Scientist: The target is bacterial guanyl-specific ribonuclease Sa: MLAAGALAVTPGWARGPAIQDVGSVALAELPSEAQTTDRLIRAGGPFPYPKDGTVFGNRERLLPIKPRGHYREYTVKTPGARDRGARRIVCGGRPPTRPETCFYTGDHYASFRRIVY

The starting antibody Fv is: VH: EVTLKESGPALVKPTQTLTLTCTFSGFSLSTEELTVGWIRQPPGKALEWLANISGGDIKLYNPSLKNRLTISKDTSKNQVVLTMTNMDPVDTATYYCARGFTIENAVWGQGTMVTVSS VL: DIQMTQSPSSLSASVGDRVTITCLASEDIYENLAWYQQKPGKAPKLLIYAADYLKSGVPSRFSGSGSGTDYTLTISSLQPEDFATYYCQQSGGQSVTFGGGTKVEIK

Modelled complex:
């Protein structure tokens, strides 16, 4: 069952492959843990998980196509989880403390929504 | 106006546990967007980071000191508390608390001198 | 843990001189680097954040640059009030590390 709203991307706003129609979400509507991670990204760390700040390869091409090293991944804590969980923020651009664009996934990189600030 | 003030003993004997309190005003750690940290400086020496705590209760410690450090917060009192066990004369330093000390709106306390001696 | 090697440890310069201080990180810190100024008896004062962003109210003679592991603080024309010790600070890993400091003395 596909929601028609999920396909209602305004065509005039998409400029080439840089935006892949991933949908969007306001930062304030995300879990409080995502807002904490966004603050750590903009504060330049330090980060609680060893993989935080490392290169995200975008191998499934779910995000706009960029040179390797453009995207970095960050963990969003899942309350009660003993591991990293499935929640992430992926940001692209330099410097990493002022990224061009950030994306949220709640499902371990299977889908993304662009974070609107 | 954002302020932070460190409080605790000026003199500690070797092996004792140091407890320092950072009392702040003008912001709240109940928002997950803020981080408070502790930094020390021995007389005439470099700054050394000790620990951070965020409003989201993410705690990070200097790995060389982590077995001696505990950081906690009491958001109802606007306080962050650092505990450091097994004090030694080499731990003699000025201890600072600071909010957001890696971003544009960094604010530091004035520091408190702690002397560790017999 | 990320090591920060700051150089020089001290320097003397005249008013008007261009002063350069460097910090080398043991691994990529992704421009998560700050520069602090500290005068005797005072708390550190932030000058530069995110490698090259000047804090509001800091004179424009201060600038930061660098990426990866190599970072630089430049004072384009040294003033008498710039007598101080300068520290770099990284926060790009799971810890925060300060450089060893650079004491700047006015001749």
């Amino acid at each position: 069952m596909l929601a028609a709203g999920a396909l209602a991307v305004t065509p005039g706003w998409a400029r080439g492959p840089a935006i892949q129609d991933v949908g969007s979400v306001a930062l304030a509507e995300l879990p409080s843990e995502a807002q904490t991670t966004d603050r750590l990204i903009r504060a330049g760390g330090p980060f609680p998980y060893p993989k935080d700040g490392t290169v995200f390869g975008n191998r499934e091409r779910l995000l706009p196509i960029k040179p390797r090293g453009h995207y970095r991944e960050y963990t969003v804590k899942t309350p009660g989880a003993r591991d990293r969980g499935a929640r992430r923020i992926v940001c692209g651009g330099r410097p990493p403390t002022r990224p061009e664009t950030c994306f949220y996934t709640g499902d371990h990189y299977a889908s993304f929504r662009r974070i609107v600030y | 106006e954002v302020t932070l003030k460190e409080s605790g003993p000026a003199l500690v004997k070797p092996t004792q546990t140091l407890t320092l309190t950072c009392t702040f005003s003008g912001f709240s750690l109940s928002t997950e967007e803020l981080t408070v940290g502790w930094i020390r400086q021995p007389p005439g020496k470099a700054l050394e980071w000790l620990a951070n705590i965020s409003g989201g209760d993410i705690k990070l410690y200097n790995p060389s000191l982590k077995n001696r450090l505990t950081i906690s917060k009491d958001t109802s009192k606007n306080q962050v508390v650092l505990t450091m066990t097994n004090m030694d004369p080499v731990d003699t330093a000025t201890y600072y608390c600071a909010r957001g000390f890696t971003i544009e709106n960094a604010v530091w306390g004035q520091g408190t001198m702690v002397t560790v001696s017999s | 843990d990320i090591q920060m090697t700051q150089s020089p440890s001290s320097l003397s310069a005249s008013v008007g001189d261009r002063v350069t201080i460097t910090c080398l990180a043991s691994e990529d810190i992704y421009e998560n680097l700050a520069w602090y100024q500290q005068k005797p008896g005072k708390a550190p004062k932030l000058l530069i954040y995110a490698a090259d962003y000047l804090k509001s109210g800091v004179p424009s003679r201060f600038s930061g640059s660098g990426s990866g592991t190599d970072y630089t603080l430049t004072i384009s024309s040294l003033q008498p009030e710039d007598f101080a010790t300068y520290y770099c600070q990284q926060s790009g890993g799971q810890s925060v590390t300060f450089g060893g400091g650079t004491k700047v003395e006015i001749k």

Every structure and binding outcome here is computed, not measured.

With each chain numbered sequentially, the first swap is LC E31->N, in the light chain. The glutamate only grazes target R94 and P96. Does it matter?

Colleague: The swap is a predicted loss, and the variant has no reliable pose. The negative charge may help near the target's arginines, even without close contact.

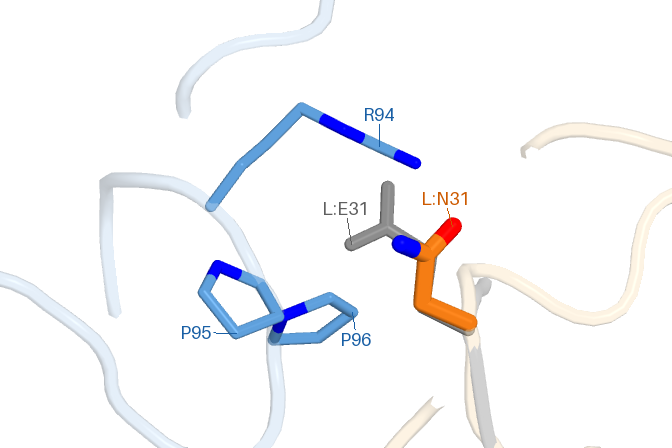
LC E31->N near target R94, P95 and P96, with the old side chain gray, the new one orange and target residues blue. Here and below, any dashes link polar atoms that lie close in one sampled model; the description keeps to bonds found in a majority of the models.

Scientist: What about LC E31->Q with LC G93->Y? That glycine makes a backbone-to-backbone hydrogen bond with target F47.

Colleague: Predicted binding is weaker, and the pose is uncertain. The charge is lost again, and tyrosine might hinder the close backbone approach, but the effects can't be separated.

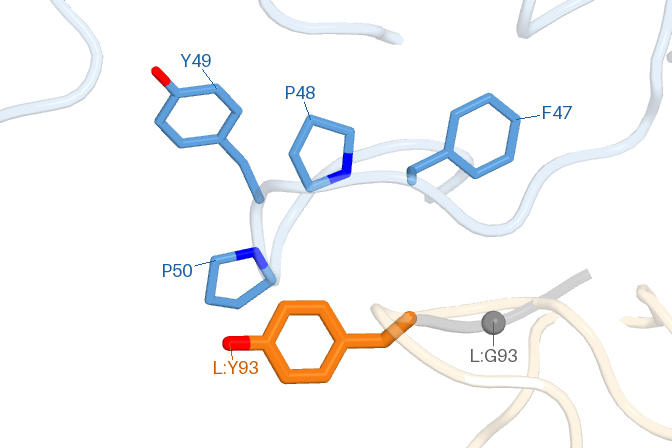
LC G93->Y beside target F47, P48, Y49 and P50.

Scientist: Next come LC N32->S and LC Y53->E. The asparagine rests against target G44, the tyrosine against target P95.

Colleague: The calculation disfavors the pair and can't place the variant reliably. Serine may be too short, or glutamate a poor substitute for a ring against proline.

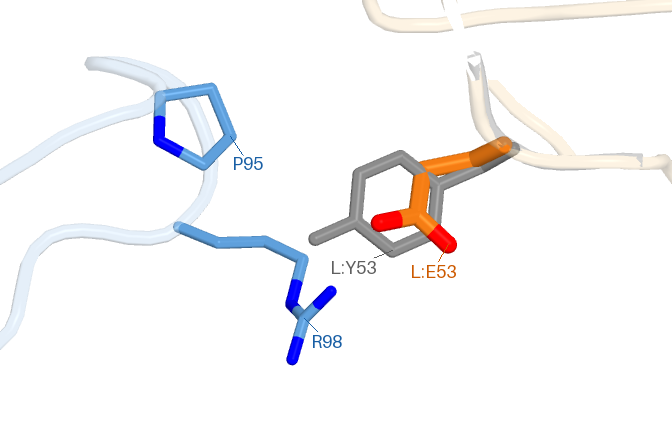
LC Y53->E near target P95 and R98.

Scientist: How do LC E31->Y and LC S91->M fare? The serine hydrogen-bonds to the backbone of target G44 and touches target G45.

Colleague: They give a large predicted loss, with no trustworthy pose. Methionine can't replace the hydroxyl's bond and may crowd the glycines, though the tyrosine could share the blame.

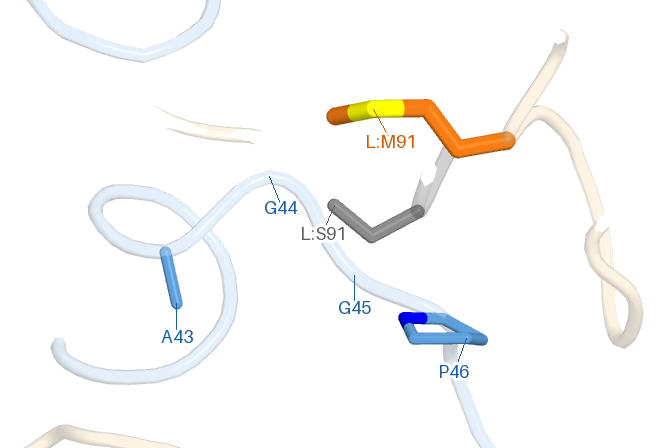
LC S91->M beside target A43, G44, G45 and P46.

Scientist: Suppose a heavy-chain swap, HC G56->S, accompanies LC G93->M. The first glycine just brushes target T36, and the second holds that backbone bond to target F47.

Colleague: That is computed to be unfavorable, and the new contacts are unclear. Either loop may need glycine's flexibility, but neither swap appears alone.

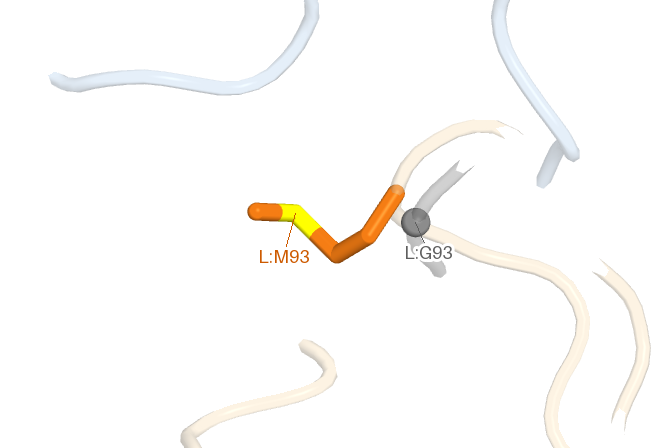
LC G93->M, overlaid on the earlier design's pose.

Scientist: And HC L34->Q with LC S91->N? The leucine has no consistent target contact, while the serine sits at target G44 and G45.

Colleague: This step is predicted to be deleterious. Without a dependable pose, I can only suggest that even polar asparagine fits poorly there, or that the leucine supports its own loop.

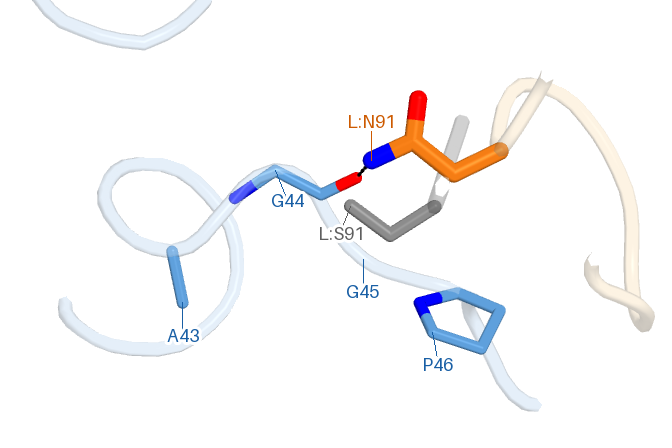
LC S91->N beside target A43, G44, G45 and P46.

Scientist: Take LC Y30->E with LC E31->I. The tyrosine lies against target R72, and the glutamate skims target R94 and P96.

Colleague: Predicted binding weakens, so the start remains the working design. No clear pose emerges. An acid one position over apparently can't make up for losing both the ring and the original glutamate.

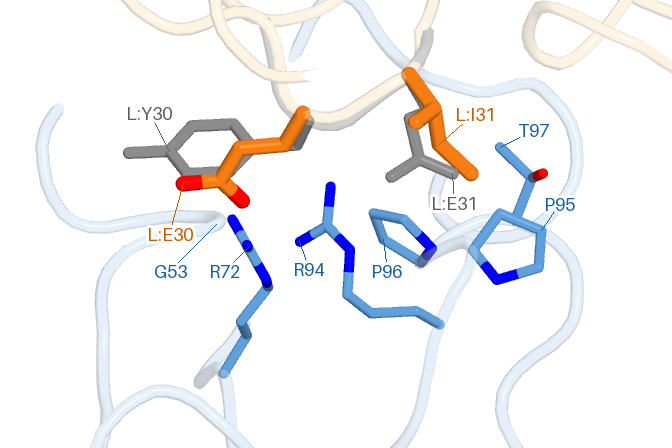
LC Y30->E and LC E31->I near target G53, R72 and R94 through T97.

Scientist: What does LC A50->F do? The alanine scarcely reaches target T97.

Colleague: It gives a large predicted gain and enters the working design. The ring packs against target R72, R94, P95 and P96, probably covering proline rings and arginine stems that a methyl group leaves exposed. The gain comes despite two lost hydrogen bonds to the target backbone, from HC T102 to A43 and from LC S91 to G44.

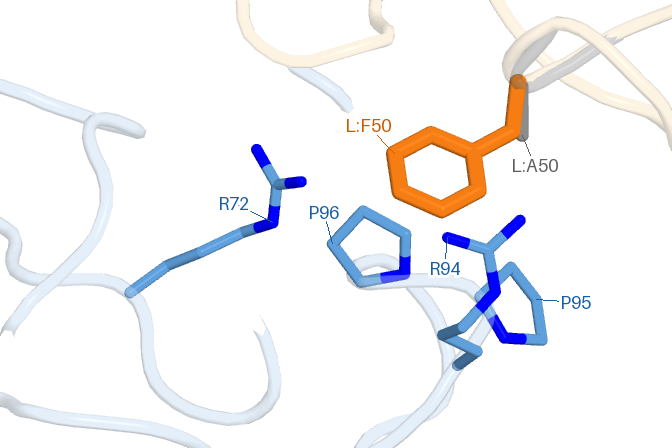
LC A50->F among target R72, R94, P95 and P96.

Scientist: From there, consider HC L60->K and LC E31->W. The leucine contacts target P46 and F47, and the glutamate now forms a salt bridge with target R72.

Colleague: The calculation strongly disfavors them and finds no convincing pose. Plausible costs are a charge placed against a nonpolar patch and the loss of the salt bridge.

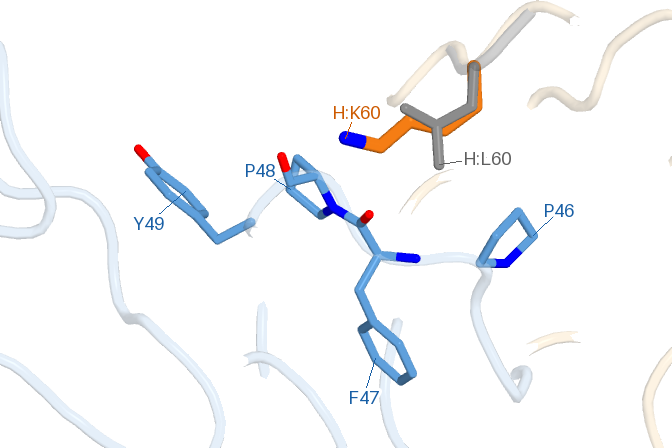
HC L60->K near target P46, F47, P48 and Y49.

Scientist: What about HC T35->G and LC S95->N? The threonine lightly touches target L40, A43 and G45, and the serine grazes target P46.

Colleague: The pair is predicted to be neutral and isn't kept. The glycine only brushes target A43, and the asparagine makes no lasting contact. HC L34 gains packing on target A43, while HC I103 packs against target G44 and HC T102 bonds to its backbone. HC I58 loses target L40, so the changes may cancel.

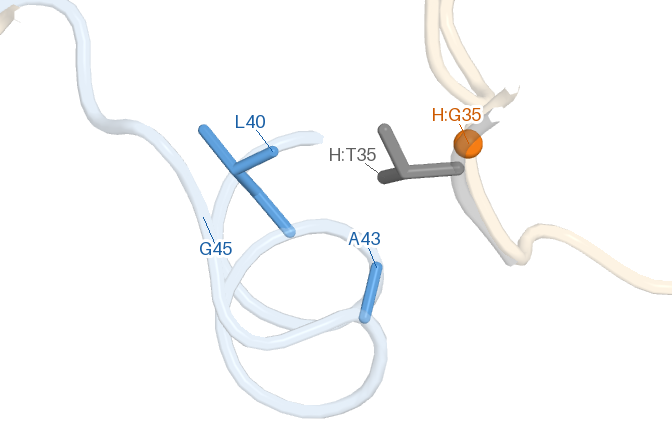
HC T35->G near target L40, A43 and G45.

Scientist: LC D52 forms a salt bridge with target R94. What happens with LC D52->E?

Colleague: Predicted binding is about the same, and aspartate stays. The longer glutamate makes only glancing contact with target R94, so perhaps a nearby negative charge is enough, or the bridge contributes little.

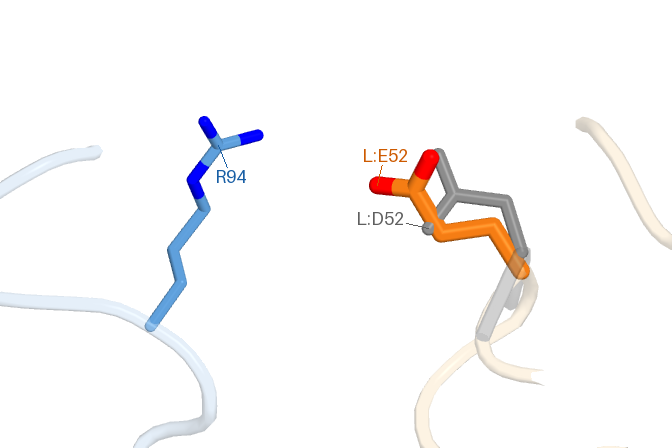
LC D52->E beside target R94.

Scientist: Now LC F50->A with LC Q94->S. The ring covers target R72 and R94 through P96. The glutamine bonds to the backbone of target P48 and lies along target P48, Y49 and P50.

Colleague: That is a large predicted loss, with an unresolved pose. Undoing the phenylalanine could explain much of it, so the cost of shortening the glutamine is unknown.

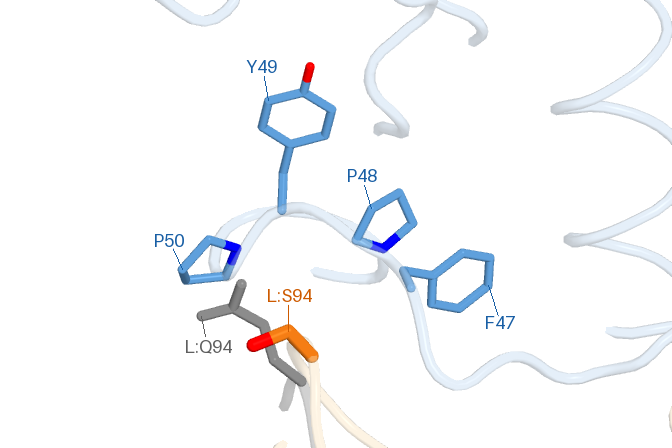
LC Q94->S beside target F47, P48, Y49 and P50.

Scientist: How about HC E33->V and HC L34->F? The glutamate leans on target R39, and the leucine just reaches target A43.

Colleague: Together they are computed to be favorable, and both join the working design. Valine packs against target R39, R42 and A43, while the new phenylalanine only skims A43. HC T35 gains a bond to the backbone of target G45, and LC F50 trades target R72 and R94 for T97. Valine may suit this helix face better, though either swap could be responsible.

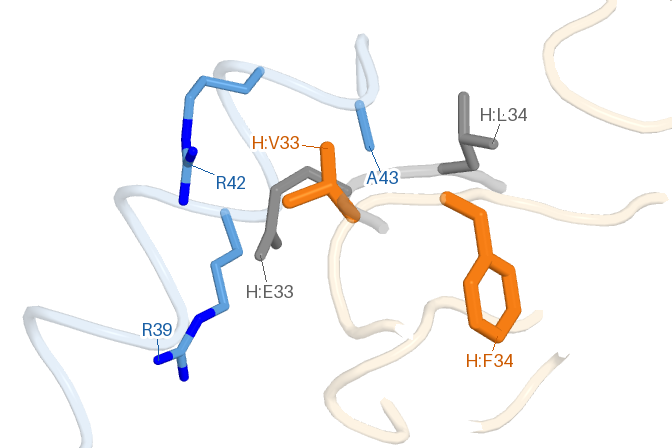
HC E33->V and HC L34->F beside target R39, R42 and A43.

Scientist: Then HC I58->N and LC Y53->F. The isoleucine contacts target T36, L40 and P48, and the tyrosine contacts target R94 and P95.

Colleague: Predicted binding is weaker, so neither is kept. Phenylalanine preserves the tyrosine's contacts, but asparagine retains only target L40, and HC L60 loses target F47. Reduced nonpolar packing by the heavy chain is the likelier cause.

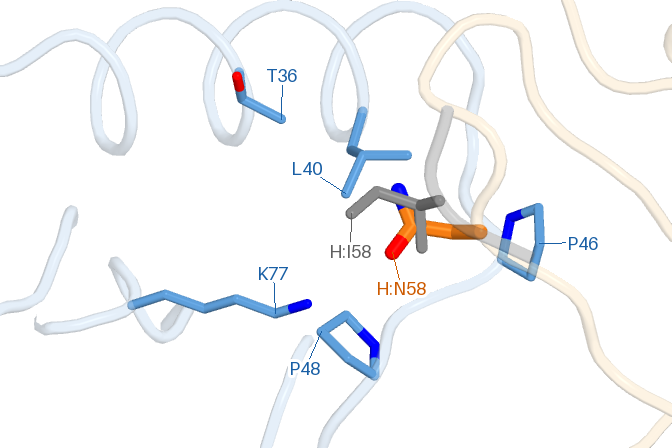
HC I58->N near target T36, L40, P46 and P48.

Scientist: What of HC G55->P with HC L60->F? The glycine has no stable target contact, and the leucine sits on target P46 and F47.

Colleague: The step is predicted to be beneficial, and both swaps carry forward. Proline takes over target R39 and A43 from HC V33, and phenylalanine extends the leucine's contacts to target P48. HC T102 replaces HC T35 in bonding to the backbone of target G45, and LC F50 regains target R72 and R94. A stiffer loop, a broader nonpolar surface or both may help.

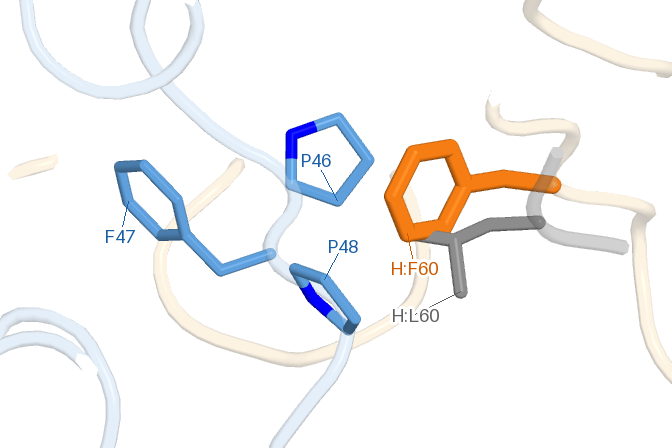
HC L60->F against target P46, F47 and P48.

Scientist: And HC S54->R, where the serine makes slight contact with target L40?

Colleague: It is computed to be highly unfavorable and is dropped. No reliable pose shows why, but a long, charged side chain probably fits badly beside that leucine.

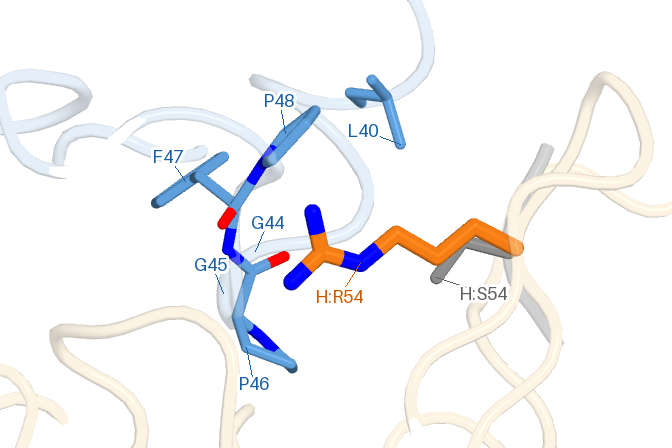
HC S54->R near target L40 and G44 through P48.

Scientist: Which design ranks highest overall?

Colleague: The one carrying LC A50->F, HC E33->V, HC L34->F, HC G55->P and HC L60->F. Its interface is confidently modelled, and its predicted binding is far stronger than the start's.

Its sequence is: VH: EVTLKESGPALVKPTQTLTLTCTFSGFSLSTEVFTVGWIRQPPGKALEWLANISPGDIKFYNPSLKNRLTISKDTSKNQVVLTMTNMDPVDTATYYCARGFTIENAVWGQGTMVTVSS VL: DIQMTQSPSSLSASVGDRVTITCLASEDIYENLAWYQQKPGKAPKLLIYFADYLKSGVPSRFSGSGSGTDYTLTISSLQPEDFATYYCQQSGGQSVTFGGGTKVEIK

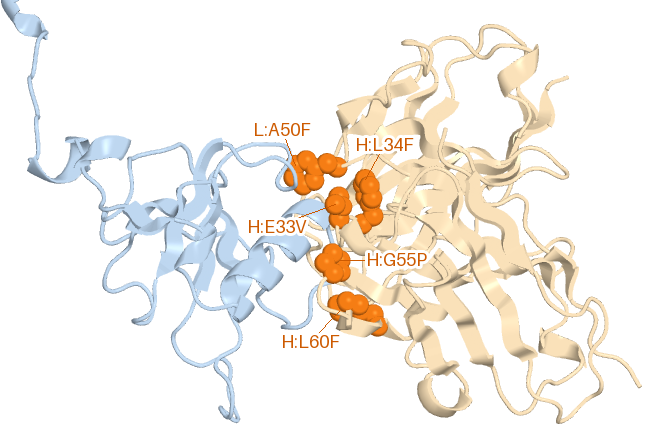
The final complex, with the target pale blue, the binder pale orange and side chains that differ from the start as orange spheres.

Scientist: So what does this target want from a binder?

Colleague: The predictions favor aromatic rings on its proline-rich loops. The clearest case is LC F50 on target R72 and R94 through P96, with LC Y53 alongside. HC F60 covers target P46 through P48, although its support comes from a paired swap. On the helix they favor compact nonpolar residues: HC P55 at target R39 and A43, HC I58 at target L40 and HC I103 at target A43.

Along the target's G45 to P50 stretch, the favored design keeps LC S91 and LC G93 small, packs LC V96 on target P46, and hydrogen-bonds to the backbone through HC T102, LC G93 and LC Q94. LC Y30 lies on target T54 and V55. Acids meet the arginines, LC D52 at target R94 and HC E104 at target R98.

The predictions argue against removing the acid at LC E31 or putting arginine at HC S54. On the weaker evidence of paired swaps, they also discourage enlarging LC S91 or LC G93, and putting charged or strongly polar residues at HC I58, HC F60, LC Y30 or LC Y53.